# Nanobody mutations against a Roseburia inulinivorans RelE/ParE family toxin

The nanobody covers a mostly helical surface and an adjoining loop on its target, a type II toxin-antitoxin system RelE/ParE family toxin from Roseburia inulinivorans. Methionines, isoleucines and a proline form a nonpolar patch there, with acidic side chains alongside.

Target sequence: MFKIIFYEDKNGKCELQRYLIELKRKADNGNKNARINLNKIVAYIDMLEEMGTRIGEPITKHLYGEIWELRPQGNRILYAYYENDTFILLHHFKKKTRKTPKRELEKAVNNLQDYRERMEK

Starting nanobody: QVQLQESGGGLVQAGGSLRLSCVASGRTGGIKFMVWFRQAPGKERKFVAAIHGDVTIYAESVKGRFTISRDNAKNTVHLQMNSLKPEDTAVYYCHSADGRVDQQYWGKGTQVTVSS

Computed backbone of the complex, before any changes:
């Protein structure tokens, strides 16, 4: 069983958490697509927490270097392993193409570097 | 101790159907989710389907043909396999994870063989 951390920037903002809160608000107000989307994202995060990367495709996939990808339908969550059985959820984006754009990967790499620098202090 | 037991495998003609079951025993609480994997001879174990609450997830190769379902009263998960193809031939394993137990559990597997 792994620990899941949501990356927060230097100002304490977590875009993934904000997105999930908005999905929950819409779902609680009767939006069926928001409920389906929310439930899938939660299930994928829970599977990562319980099984790590061994669950494999189509749930998760290695991308480049330390960066992995959770693949809930319509969404992508870029994450990395960080010591002591911990995964850090670094960046979320809505899927537009089959391949992950370089820009999204670069954001995840930069967020991982930011996290490491702040934790080393 | 938690034990998983798969059943329902067998030999079937292409286009046929089988229903696999995975029964968990030794638990005092519900299974958080269950995953079916399969392993063909000489190949790595591959994801087939998962059920987590009301969420079901399928490998692309089985989507539309296989259906995963859960019976919480019997602590059992089923995999209904329709329109079977020779490439579905494998040992099918259920796997369980439980947030209260550190060890992951695997069943013994059940052989599914689909002839042409």
């Amino acid at each position: 069983m792994f620990k899941i951390i949501f990356y927060e920037d230097k100002n304490g903002k977590c875009e993934l958490q904000r997105y999930l809160i908005e999905l929950k608000r819409k779902a609680d107000n009767g939006n069926k697509n928001a409920r389906i989307n929310l439930n899938k994202i939660v299930a994928y995060i829970d599977m990562l927490e319980e099984m790590g990367t061994r669950i494999g495709e189509p749930i998760t996939k290695h991308l480049y270097g330390e960066i992995w990808e959770l693949r809930p339908q319509g969404n992508r969550i870029l994450y990395a392993y960080y010591e002591n059985d911990t995964f850090i959820l670094l960046h979320h984006f809505k899927k537009k193409t089959r391949k992950t754009p370089k820009r999204e990967l670069e954001k995840a790499v930069n967020n991982l570097q930011d996290y490491r620098e702040r934790m080393e202090k | 101790q938690v034990q998983l037991q798969e059943s329902g495998g067998g030999l079937v003609q292409a286009g046929g159907s089988l229903r696999l079951s995975c029964v968990a025993s030794g638990r005092t609480g519900g299974i958080k989710f269950m995953v079916w994997f399969r392993q063909a001879p000489g190949k790595e174990r591959k994801f087939v389907a998962a059920i987590h609450g009301d969420v079901t997830i399928y490998a692309e190769s089985v989507k539309g043909r296989f259906t995963i379902s859960r019976d919480n009263a019997k602590n059992t998960v089923h995999l209904q396999m329709n329109s079977l193809k020779p490439e579905d031939t494998a040992v099918y394993y259920c796997h369980s994870a439980d947030g209260r137990v550190d060890q992951q559990y695997w069943g013994k597997g059940t052989q599914v063989t689909v002839s042409s």

Numbering is sequential along each chain and follows no antibody scheme. At the start, the binder's CDR2 lies against target N39, K40, A43, Y44, D46, M47 and I59. Framework residues F37 and F47 cover target M51, I55, P58 and I59, while CDR1 and CDR3 meet around target E50.

All structures and outcomes here are computational predictions, and none has been checked by experiment. Each step mutates the parent sequence, meaning the best design up to that point, and is compared with it. Mutations always refer to the binder.

## Step 1: M34T

M34T outperforms the starting sequence in silico and is carried forward. Neither methionine nor threonine at this CDR1 position keeps a steady contact with the target, but the backbone of binder G99 gains a hydrogen bond to target E50. The effect is probably indirect, perhaps through the way the loops sit.

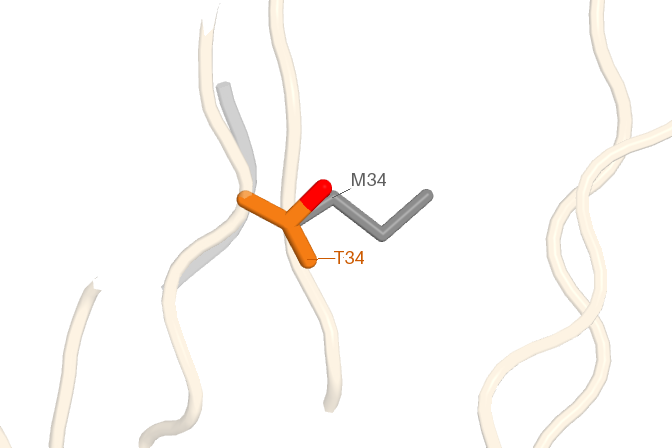
M34T, with the old side chain in gray and the new one in orange; target residues, blue in close-ups, are too distant to appear. These views use one predicted model apiece and draw its polar contacts as dashes; the discussion ignores those that don't recur across predictions.

## Step 2: F33W

F33W is expected to hurt, so the parent sequence stays. In CDR1, tryptophan rests against target M47, E50 and M51 just as phenylalanine does, and binder D102 gains contact with target M1. These contacts do not explain the decline, although the larger ring may fit less comfortably.

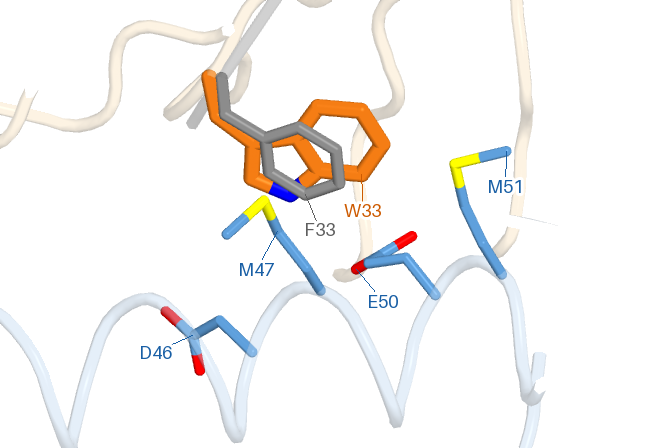
F33W beside target D46, M47, E50 and M51.

## Step 3: A97E

The A97E variant is expected to be a weaker binder and is dropped. The CDR3 alanine sits against target E50, whereas glutamate forms a salt bridge with target R54. Binder Q104 also loses its hydrogen bond to the E50 backbone. The new ion pair apparently fails to repay the disturbance around that acidic residue.

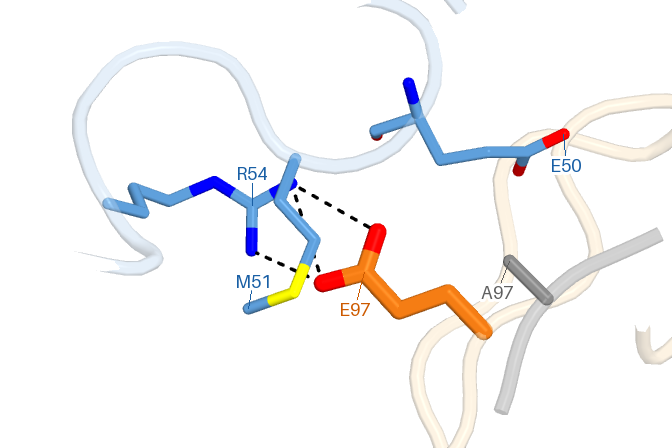
A97E with target E50, M51 and R54.

## Step 4: F33W+I57A+A97F

F33W+I57A+A97F underperforms by a wide margin in silico and is discarded. W33 keeps target E50 but loses M47 and M51. In CDR2, I57 lies against target Y44, M47 and I59, while alanine only grazes Y44 and I59. F97 adds contact with target M1, and binder G99 loses its bond to E50. Poorer coverage of the nonpolar patch is a plausible cause, though no one mutation can be blamed.

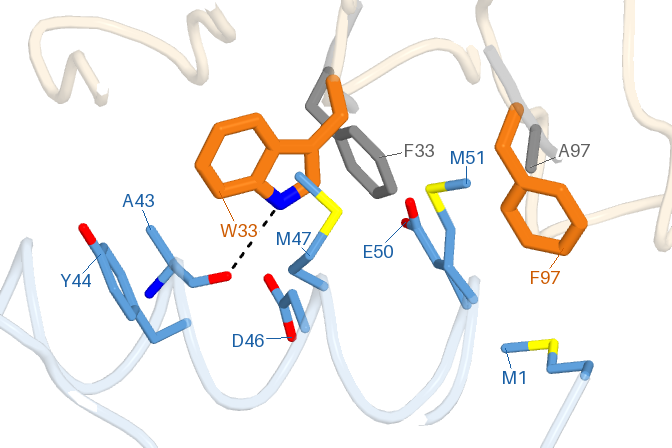
F33W and A97F among target residues including M1, M47, E50 and M51.

## Step 5: F33Y+T34M+D102E

Together, F33Y+T34M+D102E are expected to hurt, and the parent sequence is retained. Y33 contacts target M47 and E50 but not M51. The longer E102 settles against target M1, which aspartate only brushes, and binder F47 reaches target E57. T34M, still without a steady contact, undoes the favorable mutation of step 1 and may account for some of the loss.

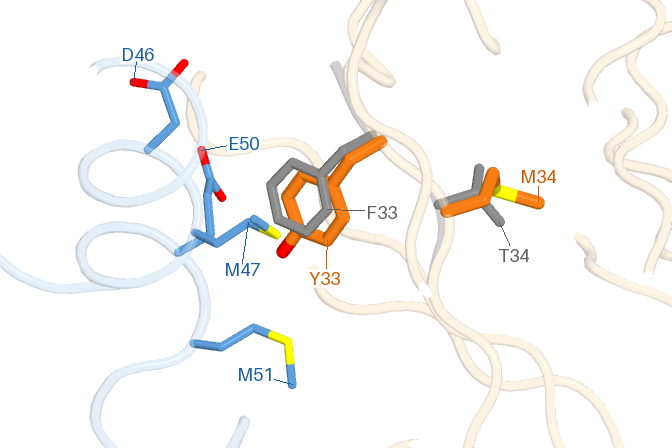
F33Y and T34M, shown with target D46, M47, E50 and M51.

## Step 6: H52P+D54G+G99D

A much weaker binder is expected from H52P+D54G+G99D, which is not kept. In CDR2, proline touches target A43 and M47 but cannot reproduce the histidine's hydrogen bond to target D46. Position 54 has no steady contact before or after. In CDR3, D99 meets target M1, loses the backbone bond to E50 and brings negative charge close to target E49 and E50. Binder Q104 loses its bond to E50 as well. Repulsion and missing hydrogen bonds could both contribute.

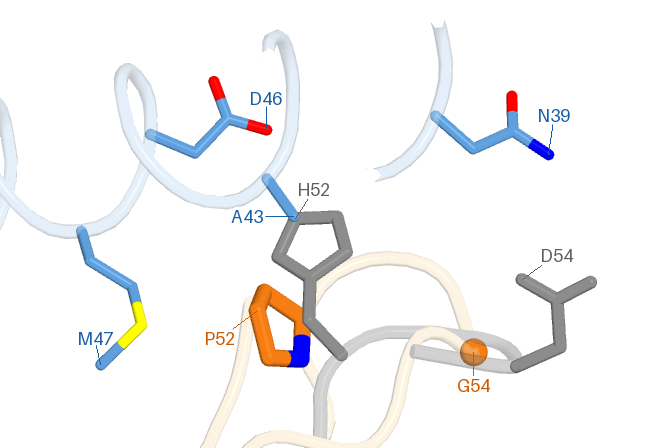
H52P and D54G near target N39, A43, D46 and M47.

## Step 7: H52F

H52F alone underperforms heavily in silico, so histidine stays. Phenylalanine still lies against target A43 and also touches D46, but it has no polar group to bond with that carboxylate. This suggests that the hydrogen bond matters more here than simply having a ring.

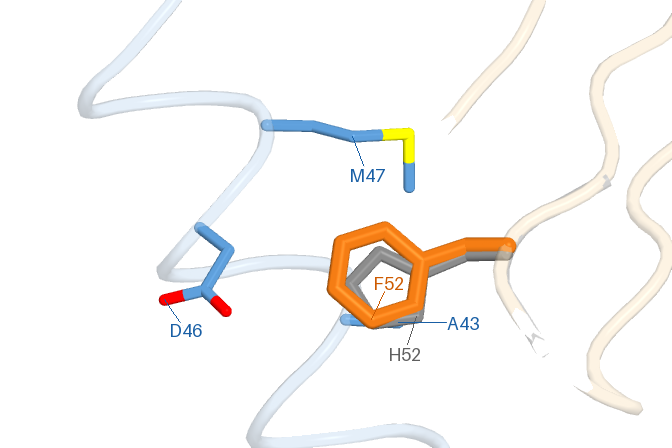
H52F facing target A43, D46 and M47.

## Step 8: F33Y+D102K+Q104G

F33Y+D102K+Q104G is expected to be a stronger binder and becomes the parent sequence. Y33 keeps target M47 and E50 while giving up M51, which framework residue W106 now covers. Where D102 only skims target M1, lysine forms a salt bridge with target D85.

The bond from Q104 to the backbone of target E50 gives way to one from the backbone of G104 to E50. Binder Q103 gains hydrogen bonds to target E50 and R54, while G99 loses its own to E50. Better charge matching and a closer approach of CDR3 may both help, but their shares cannot be separated.

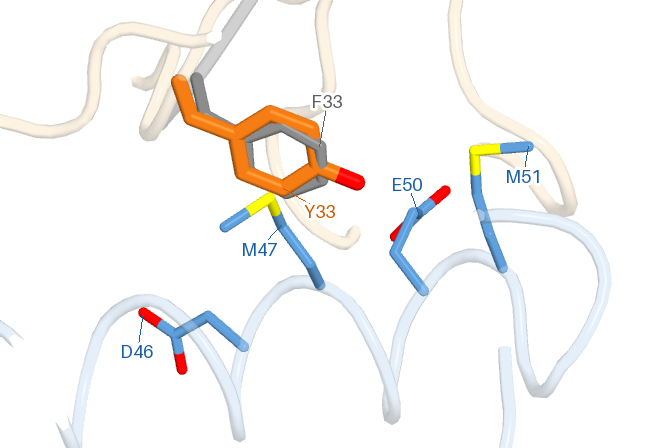
F33Y next to target D46, M47, E50 and M51.

## Step 9: Y33L+H95Q+Q103D

Y33L+H95Q+Q103D is expected to hurt substantially and is set aside. L33 contacts target M47, E50 and M51, and Q95 touches M51 as histidine does. D103 trades the glutamine's hydrogen bonds for a salt bridge with target R54. Elsewhere, binder F37 and W106 come off target M51, and G104 loses its bond to E50. The damage may lie in this wider loosening.

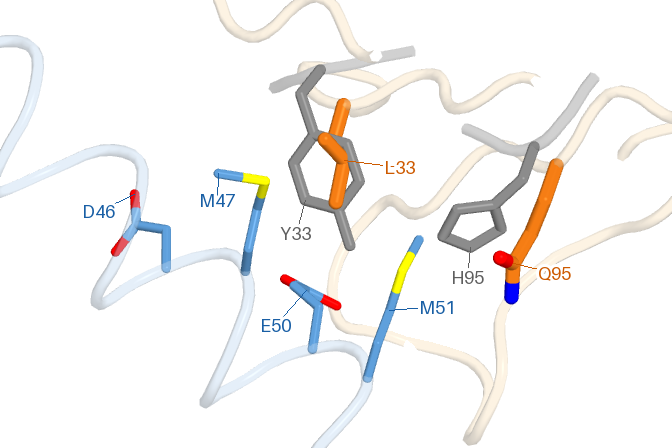
Y33L and H95Q with target D46, M47, E50 and M51.

## Step 10: G104D

With G104D, the nanobody is expected to be a far weaker binder, and glycine is retained. Aspartate forms a salt bridge with target R54, but the glycine's backbone bond to target E50 disappears, along with the bonds from binder Q103 to E50 and R54. As in step 3, an acid pairing with R54 seems a poor exchange for contacts around E50.

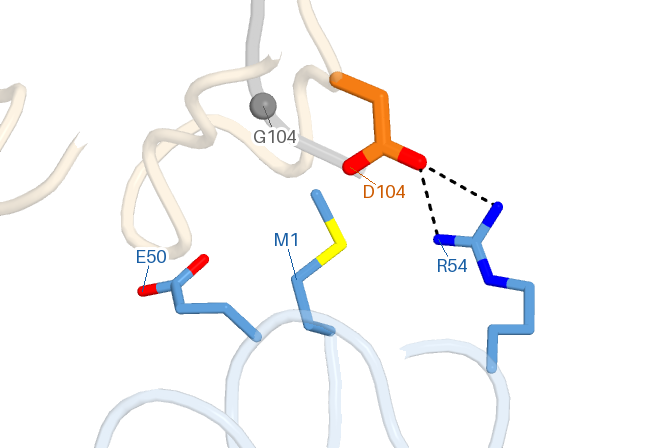
G104D alongside target M1, E50 and R54.

## Step 11: G104K

G104K underperforms the parent sequence in silico and is dropped. Although its charge complements target E50, lysine only rests against that residue. The backbone bond at position 104 is lost, as are the hydrogen bonds of binder Q103. Since either charge does harm, the difficulty may be fitting a side chain here at all.

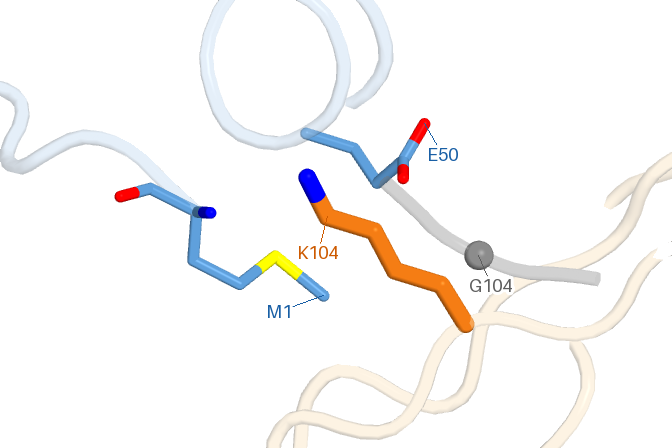
G104K near target M1 and E50.

## Step 12: G104Y

G104Y is expected to hurt greatly, leaving the parent sequence unchanged. Tyrosine lies against target M1 and E50 and hydrogen bonds to their backbones. However, binder Q103 again loses its bonds, and W106 leaves target M51. Glycine's small size or backbone freedom probably allows a CDR3 arrangement that the larger residues disturb.

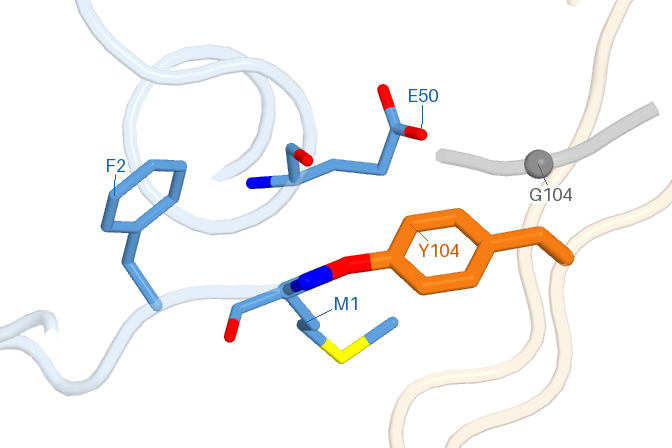
G104Y beside target M1, F2 and E50.

## Step 13: G99V

G99V outperforms the parent sequence in silico and replaces it. The residue itself makes little contact: glycine grazes target M1 and E50, and valine grazes D46. Around it, binder Y33 gains contact with target D46, and both Y33 and H95 now hydrogen bond to target E50.

In exchange, H95 leaves target M51 and binder Q103 loses its bonds to E50 and R54, so those bonds appear dispensable in this setting. Valine may restrict CDR3 to a shape that favors the new arrangement.

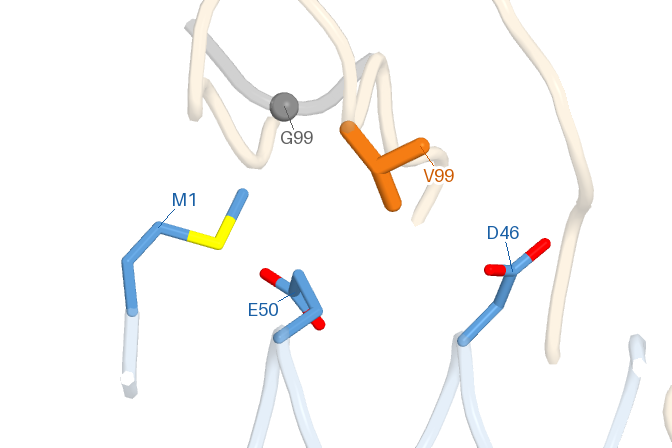
G99V with target M1, D46 and E50.

## Step 14: D98P

A weaker binder is expected from D98P, so aspartate remains. Neither residue has a steady target contact, yet binder Y33 loses its contact with target D46 and its bond to E50, and binder A50 leaves target M47. H95 returns to target M51 and G104 bonds to E50, evidently without compensating. Proline's constrained backbone may reshape CDR3.

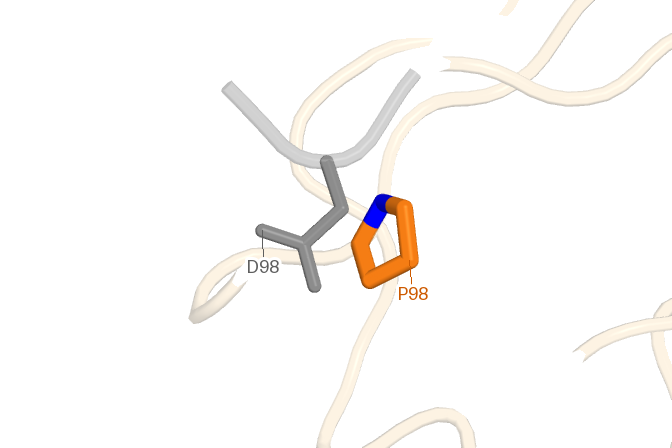
D98P, with no target residue near enough to be drawn.

## Step 15: V35S+H52E+Q103Y

V35S+H52E+Q103Y underperforms severely in silico and is discarded. In the parent sequence, V35 touches target I55, H52 bonds to target D46, and Q103 brushes target M1. The variant cannot be placed reliably on the target, so its contacts are unknown. Putting an acid beside D46 and a polar serine beside I55 could each be unfavorable.

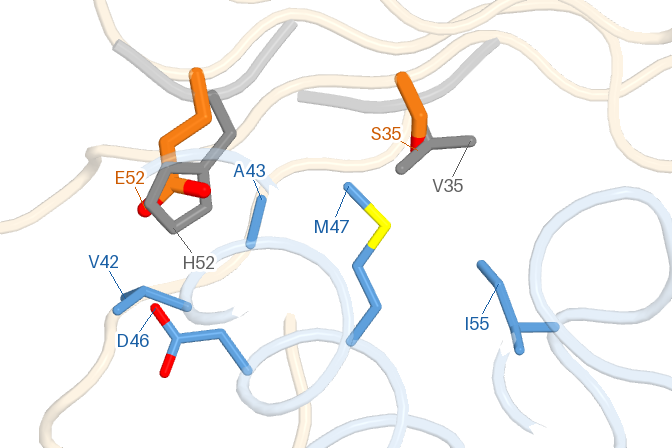
H52E and V35S laid onto the parent sequence's pose, with target V42, A43, D46, M47 and I55.

## Step 16: I57V

I57V performs about level with the parent sequence in silico and is not adopted. Valine, one carbon smaller, keeps target Y44 and I59 but no longer reaches M47, and binder A50 also loses M47. The position seems to tolerate a modest trim that leaves a branched, nonpolar side chain.

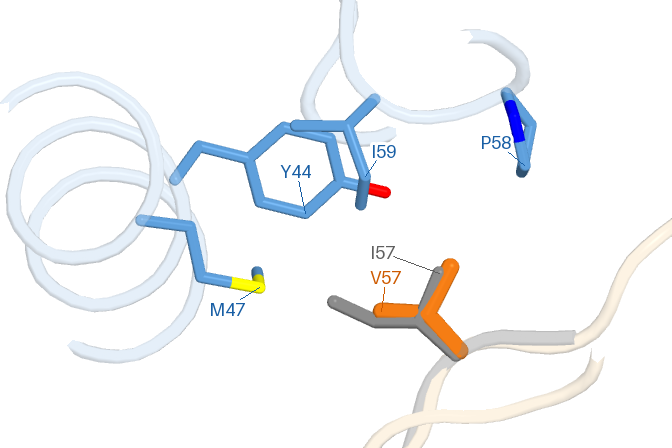
I57V among target Y44, M47, P58 and I59.

## Step 17: A50L+Y58S+V99L

The combination A50L+Y58S+V99L is expected to be a much weaker binder and is rejected. Binder position 50 still contacts target M47, and position 58 still only skims target P58. L99 reaches target M1, D46 and E50. Binder V35 gains target M47, but I57 loses it and Y33 loses D46. The larger leucines may displace their neighbors, though the lost tyrosine could also matter.

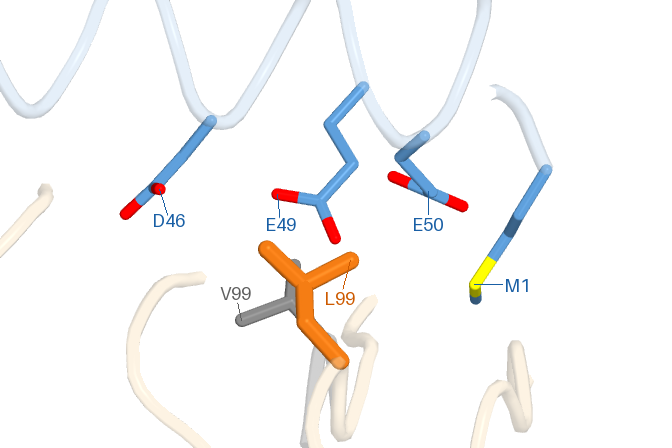
V99L facing target M1, D46, E49 and E50.

## Step 18: H52M

H52M is expected to hurt and is not carried forward. Methionine preserves the contact with target A43 but lacks the hydrogen bond to D46. Binder A50 also leaves target M47, a loss tolerated in step 16. As with phenylalanine, the missing polar contact is the likelier cause, and methionine's flexibility may explain its smaller penalty.

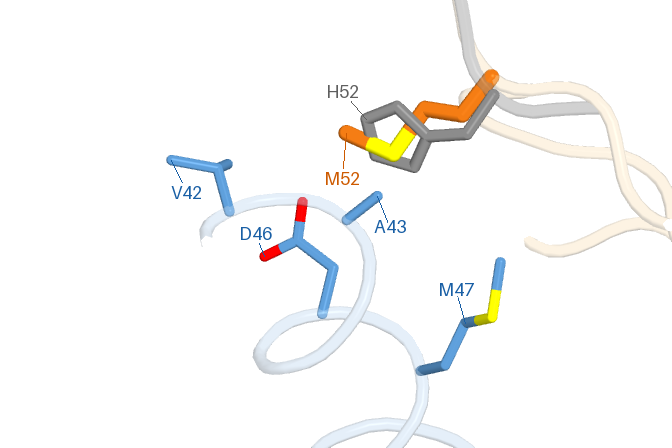
H52M near target V42, A43, D46 and M47.

## Step 19: H95I

In silico, H95I underperforms by a large margin, and the parent sequence stands. Histidine touches and hydrogen bonds to target E50, whereas isoleucine lies against target M51. Binder V35 gains M51, but W106 loses it, A50 leaves target M47, and Y33 loses its bond to E50. Nonpolar contact appears unable to replace the polar partners of this glutamate.

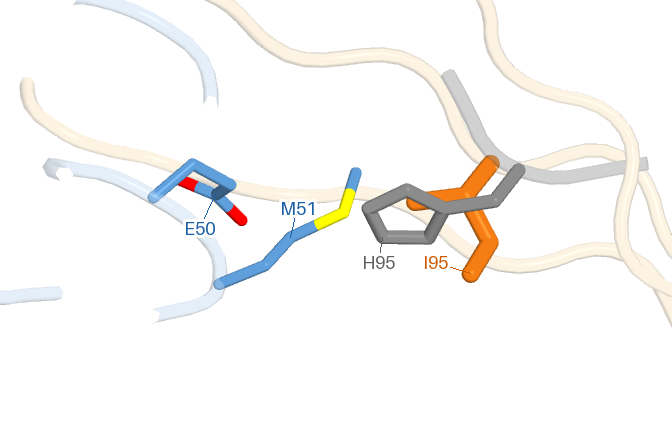
H95I beside target E50 and M51.

## The resulting design: F33Y+M34T+G99V+D102K+Q104G

The best design is the one from step 13, which also carries the mutations of steps 1 and 8. It far outperforms the starting nanobody in silico, and its interface is predicted with confidence.

Final sequence: QVQLQESGGGLVQAGGSLRLSCVASGRTGGIKYTVWFRQAPGKERKFVAAIHGDVTIYAESVKGRFTISRDNAKNTVHLQMNSLKPEDTAVYYCHSADVRVKQGYWGKGTQVTVSS

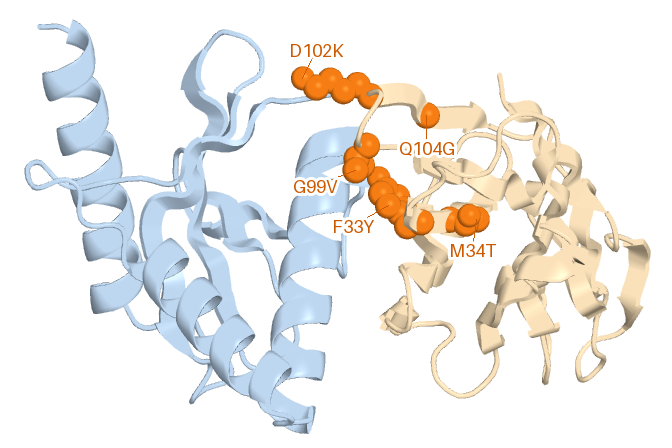
The whole final complex, with the target in pale blue, the binder in pale orange and side chains that differ from the start as orange spheres.

## What this target wants from a binder

The predictions favor hydrogen bonding partners for the target's acidic residues: binder H52 for target D46, and binder Y33 and H95 for target E50. Alongside these, they favor nonpolar coverage. Binder Y33, A50 and I57 cover target M47, while V35, F37, F47 and W106 share target M51, I55, P58 and I59. Binder V55 sits against target N39, K40 and A43. Valine serves about as well as isoleucine at position 57.

In the binder's loops, the favored residues are a small alanine at 97, glycine at 104, threonine at 34 and valine at 99, the last two probably acting through loop shape. K102 arrives in a favorable combination, but in the final model it rests against target M1 without its earlier salt bridge, so its own value is uncertain.

The predictions argue against nonpolar replacements for H52 or H95, tryptophan at 33, proline at 98, and charged or bulky residues at 104. Every variant that adds a CDR3 acid paired with target R54 also fares worse, so a new salt bridge is best weighed against the contacts it displaces around target E50.